# Pairing a minibinder strand with a beetle protein

The starting design was an 80-residue minibinder that laid its fourth strand alongside a strand of craniofacial development protein 2-like from Zophobas morio. The structures described here, and every verdict on whether binding rose, fell or held steady, came from computation rather than measurement.

The target, possibly one domain of the full protein: MTTYAKLMDDPIGITKRKKNPKIRIGTWNVRGTYSEGKLKQIVQELQRYNIDVAAIQETKPKGKFITEIDNYILLNSGIDNRELGTGFMVKKSLKGAVITFKPISERMSYIRLRSKYRKISLLNIHAPTEDKDLEVKTEYYEELEGEYVKIPKHDIQMVIGDANAMIDK

The starting binder: MKLLAVYEDPKTKLKVKVLEDKDDKGNIIYNFVSLIQKKDGPALVEFAPGFKPKELKKALKEFMETLNKQFKGEPFKKIK

This is the structural model for those sequences.
């Protein structure tokens, strides 16, 4: 083993990852102000909790893009205004595990990941707040259901994110 | 995926769910999941998939002990 592998193999090394692989998934409404300094603060929190993949809401950078911040990559789904946005932050070391990123809307994005036994599909949601018109809320949940049924049936399927307290379904 | 059991840390109230599933060949496998809500910072999903029946007891113990250590809890008890 190399010097890196030897140091990392002392009690926590490759055996844990190979025999009992687990994934720590975060979800976080980061609220607010996009800036490079804010993104680095977000990465510091993800590192603190050793999060492998985080579903992020209110990213607020414009557009659909991929960028790197420290040891994470940001896969963003936004539009040309800076009000909302969803995305995923993925450890760089897991970049090769990403099969698909789908920037569905500013309130919804999807990522598909390789894993040891079944692929993992994560659907990141940022539901409208309770005070929005019924039509807006209904349309969102219809879109959510439409995207959910497209997820490969053999995947492990997770819907994560900021659902607001009043999801009835 | 089928809910098989729920364990709870009596101090932290964290829960671990044991889920039964089948792999692509129809073999029984088990997954563990815990949702960790936090006042500050990201909410977490601790997910450990793909354990064979003979691995279940040891793997579940290790999953729960890791959570006990990280969140300073007490041994999980089966509640469902």

Binder residues A43, V45 and F47 formed backbone hydrogen bonds with target T27, I25 and I23. Binder P42 and L44 rested against target Y49 and I51, while F47 reached a hydrophobic patch of target I23, I120, I156 and M158. Binder E46 made salt bridges with target K22 and R24. Outside the paired strand, binder D21, I29 and N31 met the target loop carrying Y117 and R118.

## The paired strand

Trial 1 combined P42E with F47Y, and predicted binding was reduced. The proline had lain against target W28, Y49 and I51, and the phenylalanine in the hydrophobic patch. Both substitutions brought polarity to largely nonpolar surfaces, but the variant could not be placed reliably, so its contacts were unknown.

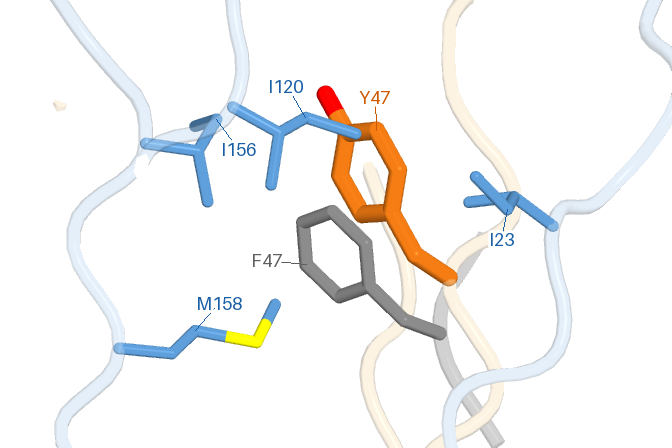
Binder F47Y beside target I23, I120, I156 and M158, with the old side chain in gray, the new one in orange and target residues in blue. In every panel, a dashed line is a polar contact in that particular model; only those that persist from model to model count as bonds in the text.

In trial 2, V45F and E46K sharply reduced predicted binding. No dependable pose emerged. Lysine replaced the acid that had bridged target K22 and R24, making charge repulsion a plausible cause, although the bulkier ring at binder position 45 may also have interfered.

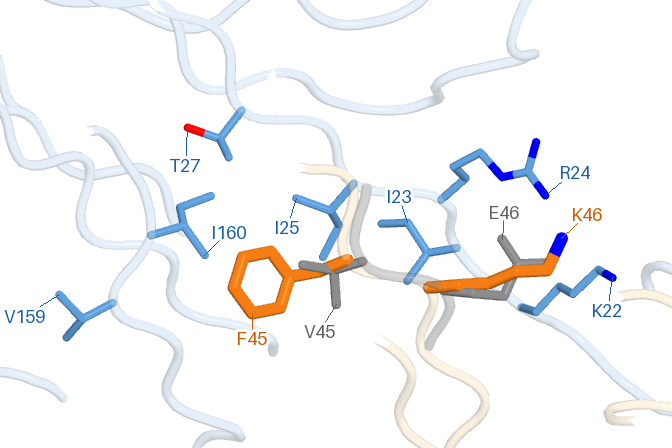
V45F and E46K, overlaid on the earlier design's pose, near target K22, R24, I25 and T27.

Trial 3 paired N31D with F47Y and left predicted binding essentially unchanged. Binder position 31 lost its hydrogen bond and packing with target Y117, while the new tyrosine kept the backbone bond and still touched target I23, I156 and M158. Tyrosine could evidently fit here, but the starting design remained the incumbent.

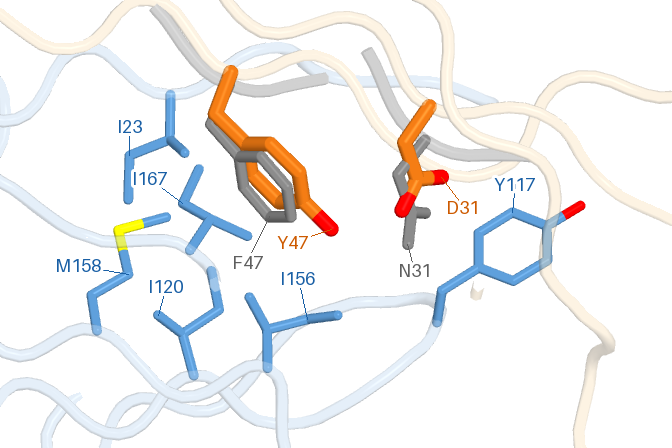
F47Y and N31D with target I23, Y117, I156 and M158.

With D21A, D24Y and V45G in trial 4, predicted binding was greatly reduced, and the binding geometry was uncertain. Alanine removed the carboxylate that had engaged target Y117 and R118, whereas binder D24 had only grazed the target. Glycine, with its flexible backbone, may also have loosened the strand opposite target I25.

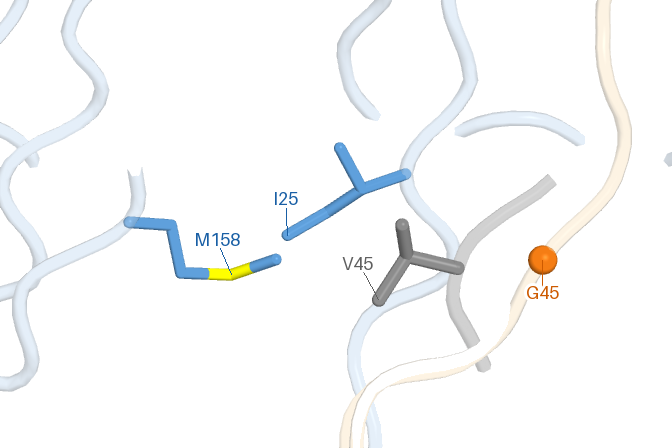
V45G beside target I25 and M158.

## The strand's end and the neighboring helix

Trial 5 introduced P49M and Q70E, which greatly improved predicted binding and became part of the incumbent. Proline had leaned on target Y117; methionine packed against target S115 and I120 and made a backbone hydrogen bond with target P21. Proline lacks an amide hydrogen, so replacing it plausibly let the pairing extend. On the binder helix, E70 turned a hydrogen bond with target R24 into a salt bridge. Either substitution could have driven the gain, which came despite binder N31 losing its hydrogen bond to target Y117 and binder F47 leaving target I120.

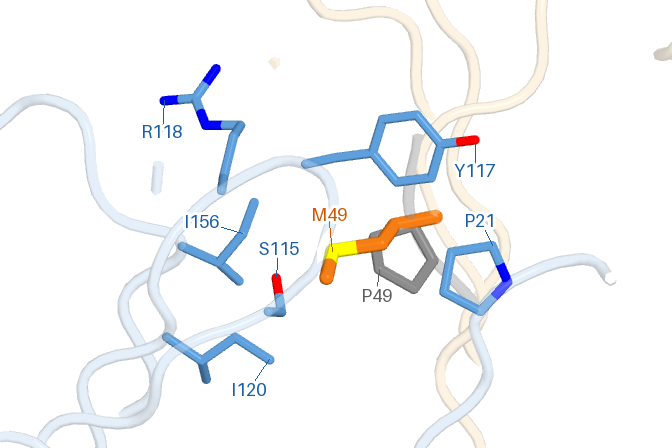
P49M among target P21, S115, Y117 and I120.

L44E and M49L followed in trial 6 and reduced predicted binding steeply. There was no trustworthy pose to inspect. Binder L44 had covered target R24, Y49 and I51, a partly hydrophobic surface that may suit an acid poorly, but the loss of methionine could have mattered too.

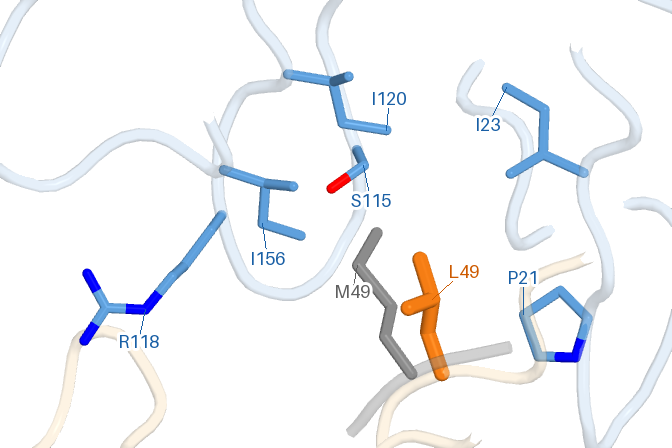
M49L near target P21, S115 and I120.

Trial 7 tested V33Q, A43T and G50Y, and predicted binding was much reduced. Binder position 33 still had no lasting contact, threonine kept the backbone bond to target T27, and tyrosine gained packing against target Y117, R118 and I156. Meanwhile, binder L44 and A48 lost contact with target R24 and K22, respectively. The added packing may have come at the expense of the strand's fit.

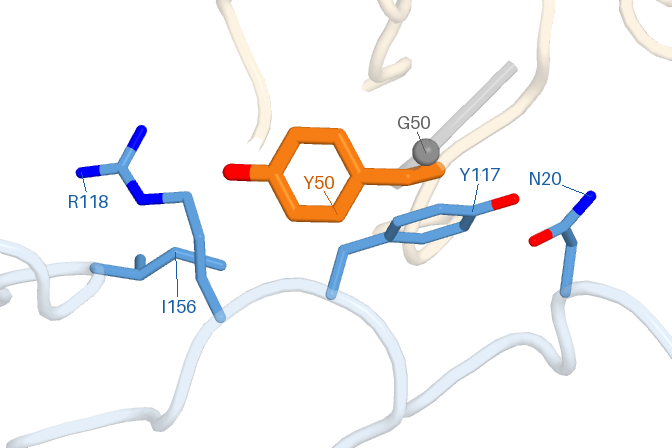
G50Y with target N20, Y117, R118 and I156.

## Around the target's K22 and R24

Predicted binding was reduced in trial 8, the pairing of E46I and A48Y.Isoleucine still touched target K22 and R24 but could not form salt bridges, and tyrosine lay against target K22 as alanine had. The lost charge pairing seemed the likeliest cost, though it was not tested alone.

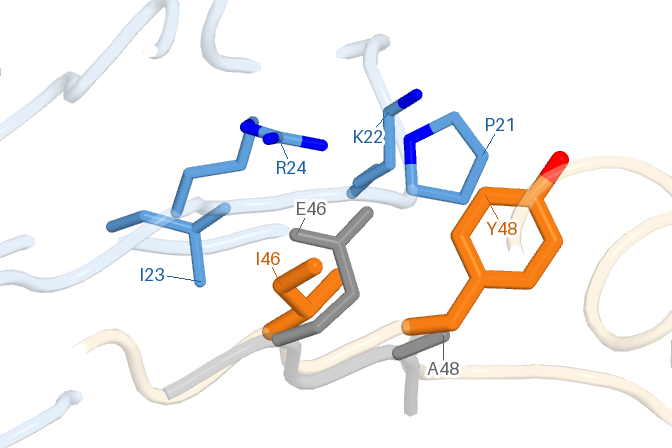
E46I and A48Y opposite target P21, K22, I23 and R24.

Trial 9 brought D21Q, V45T and L67V, with a large reduction in predicted binding. Glutamine gave up the salt bridge to target R118. Threonine kept the backbone bond to target I25 and reached target M158, which binder F47 no longer touched. Binder position 67 had no persistent target contact before or after, so any effect there was probably indirect.

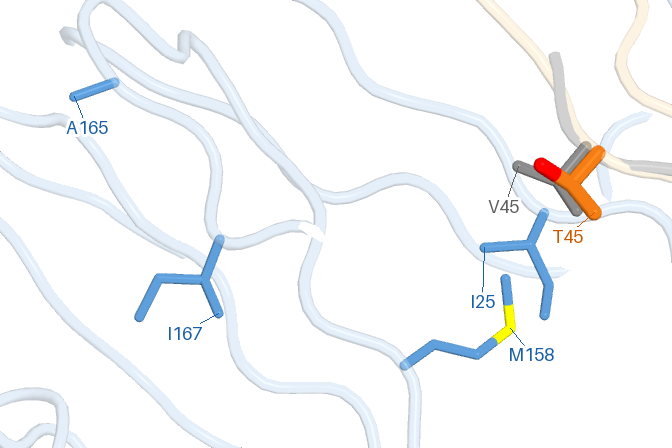
V45T near target I25, M158, A165 and I167.

In trial 10, V45T and E46D improved predicted binding, and both joined the incumbent. Threonine preserved the backbone bond to target I25, and the shorter acid retained the salt bridges to target K22 and R24. These similar contacts did not explain the gain, but the result suggested that V45T alone had not caused the previous loss.

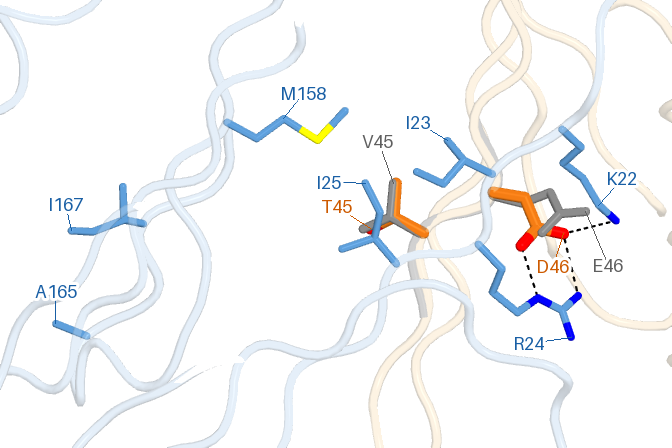
E46D and V45T with target K22, R24, I25 and M158.

V33M and T66D, in trial 11, left predicted binding about the same. Methionine found a new contact with target I167, while binder position 66 only brushed target K22 as either residue. The incumbent was kept.

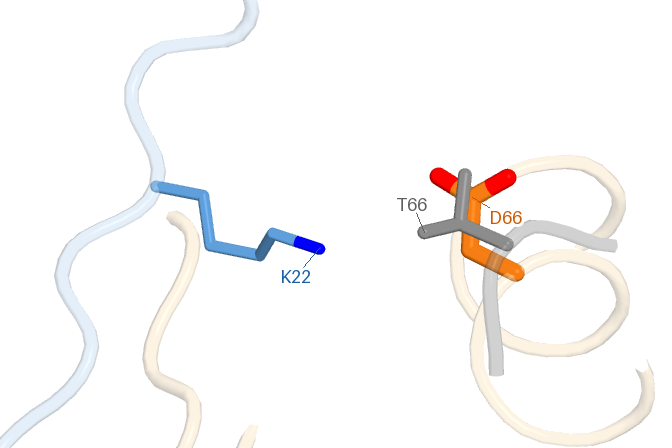
T66D beside target K22.

Trial 12 made F51Q and F71Y, and predicted binding was strongly reduced. Glutamine still met target N20, and tyrosine remained at the fringe of target R24. Binder F47 lost target M158 while binder P42 gained target Y49, small shifts that hardly accounted for so large a drop.

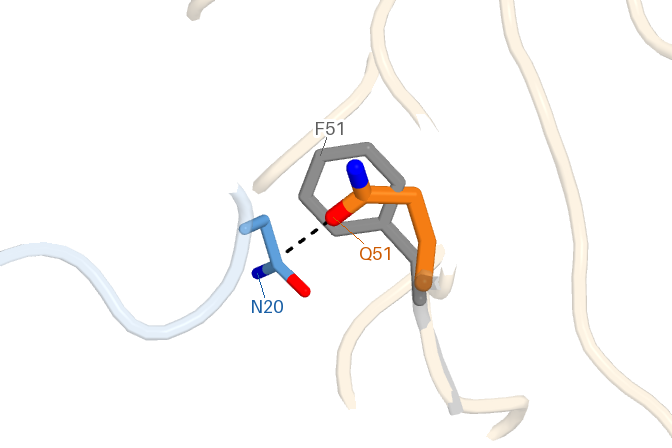
F51Q beside target N20.

## The hydrophobic surfaces along the strand

Trial 13 combined F47V and A48P, greatly reducing predicted binding. The variant had no reliable placement. Valine shortened the side chain that had reached target I23, I156 and M158, and proline, replacing an alanine against target K22, may have distorted the paired strand.

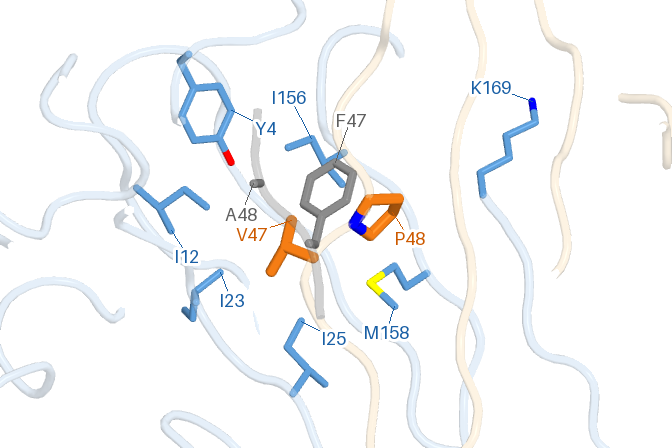
F47V and A48P with target I23, I25, I156 and M158.

A43T, L44D and F47Y in trial 14 also reduced predicted binding by a wide margin. The backbone bonds to target T27 and I23 survived, but aspartate lost target Y49, tyrosine lost target M158, and binder P42 lost target I51. Since F47Y had been tolerated in trial 3, suspicion fell more on the other substitutions, particularly the acid replacing leucine.

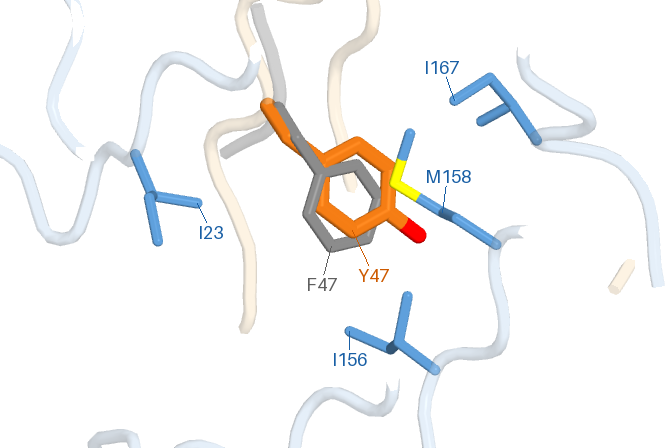
F47Y near target I23, I156, M158 and I167.

In trial 15, F47Q and F71L left predicted binding much reduced. Glutamine held on to target I23 but not I156 or M158, and leucine lost a faint contact with target R24. New contacts elsewhere did not compensate. A polar amide may suit the hydrophobic patch poorly, and binder F71, also replaced in trial 12, may support the binder's own fold.

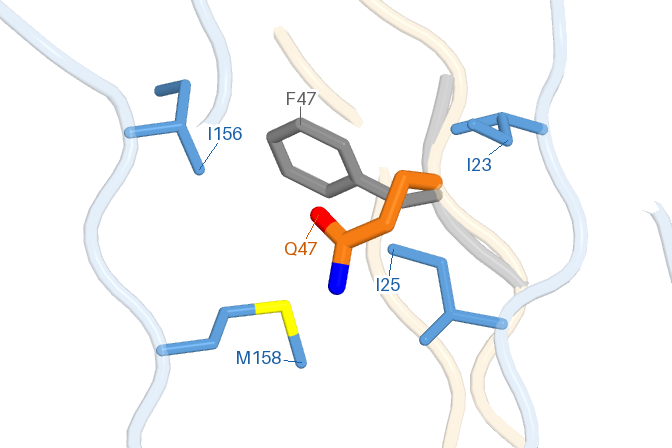
F47Q among target I23, I25, I156 and M158.

Trial 16 tested A43I, F47L and T66D; predicted binding improved, making this variant the incumbent. Isoleucine added packing on target T27 to the existing backbone bond. Leucine touched only target I23, but binder T45 and M49 picked up target M158 and I156, so neighbors appeared to share the ring's former job. Binder K22 also regained a backbone hydrogen bond to target R118, while D66 stayed peripheral. No substitution could be credited alone.

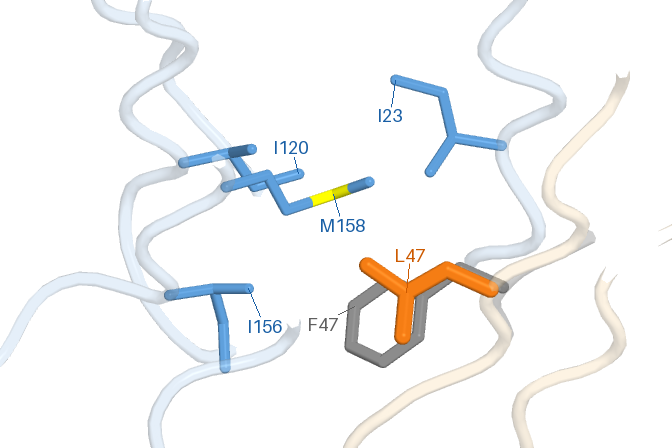
F47L with target I23, I120, I156 and M158.

With P42I, L47F and E70N in trial 17, predicted binding was reduced. Phenylalanine recovered target I156 and M158 as binder T45 lost the latter. Isoleucine kept target W28 but exchanged target E45 and I51 for Y49, and asparagine lost the salt bridge to target R24. Binder D40 also came near the like-charged target E45. These charge costs may have outweighed gains such as a salt bridge between binder D66 and target K22.

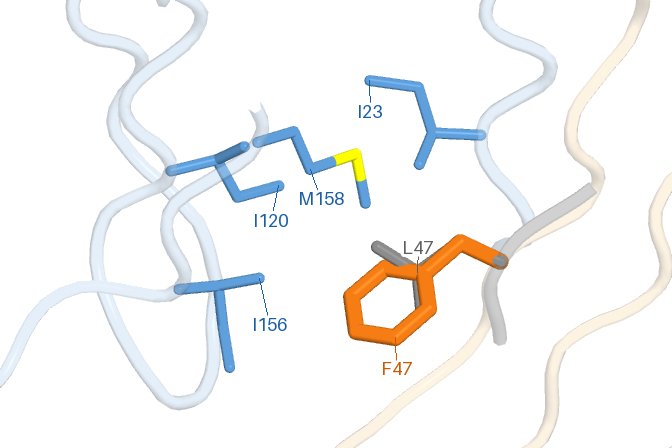
L47F with target I23, I120, I156 and M158.

## The whole interface

The best design came from trial 16 and carried A43I, V45T, E46D, F47L, P49M, T66D and Q70E. Its predicted binding was greatly improved over the start, and its interface was modelled with confidence.

Its sequence: MKLLAVYEDPKTKLKVKVLEDKDDKGNIIYNFVSLIQKKDGPILTDLAMGFKPKELKKALKEFMEDLNKEFKGEPFKKIK

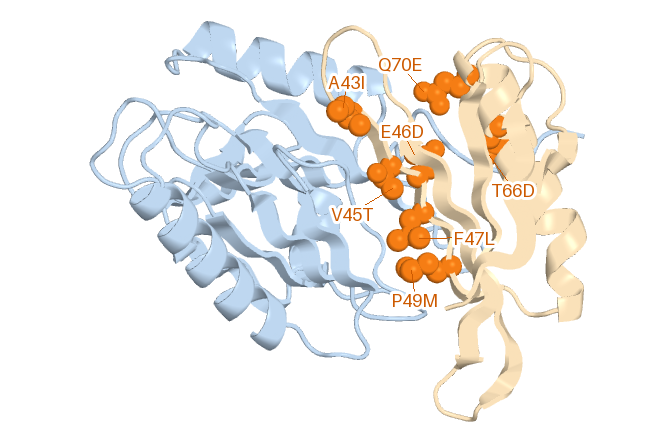
The final complex, with the target in pale blue, the binder in pale orange and side chains that differ from the start as orange spheres.

The predictions favored a binder strand whose positions 43, 45 and 47 paired with target T27, I25 and I23. Isoleucine, threonine and leucine filled those places in the best design, with methionine at 49 helping to cover the hydrophobic patch. Binder P42 and L44 supplied nonpolar contacts around target W28, Y49 and I51. Acids were favored opposite basic residues: binder position 46 facing target K22 and R24, position 70 facing target R24, and position 21 facing target R118.

The predictions disfavored variants that removed those acids, put acids at binder positions 42 or 44, introduced glycine or proline into the paired strand, or replaced binder F51 or F71. Valine or glutamine at 47 and tyrosine at 50 also appeared only in poorer variants. Because the substitutions came in groups, these preferences were better supported as combinations than as rules for single positions.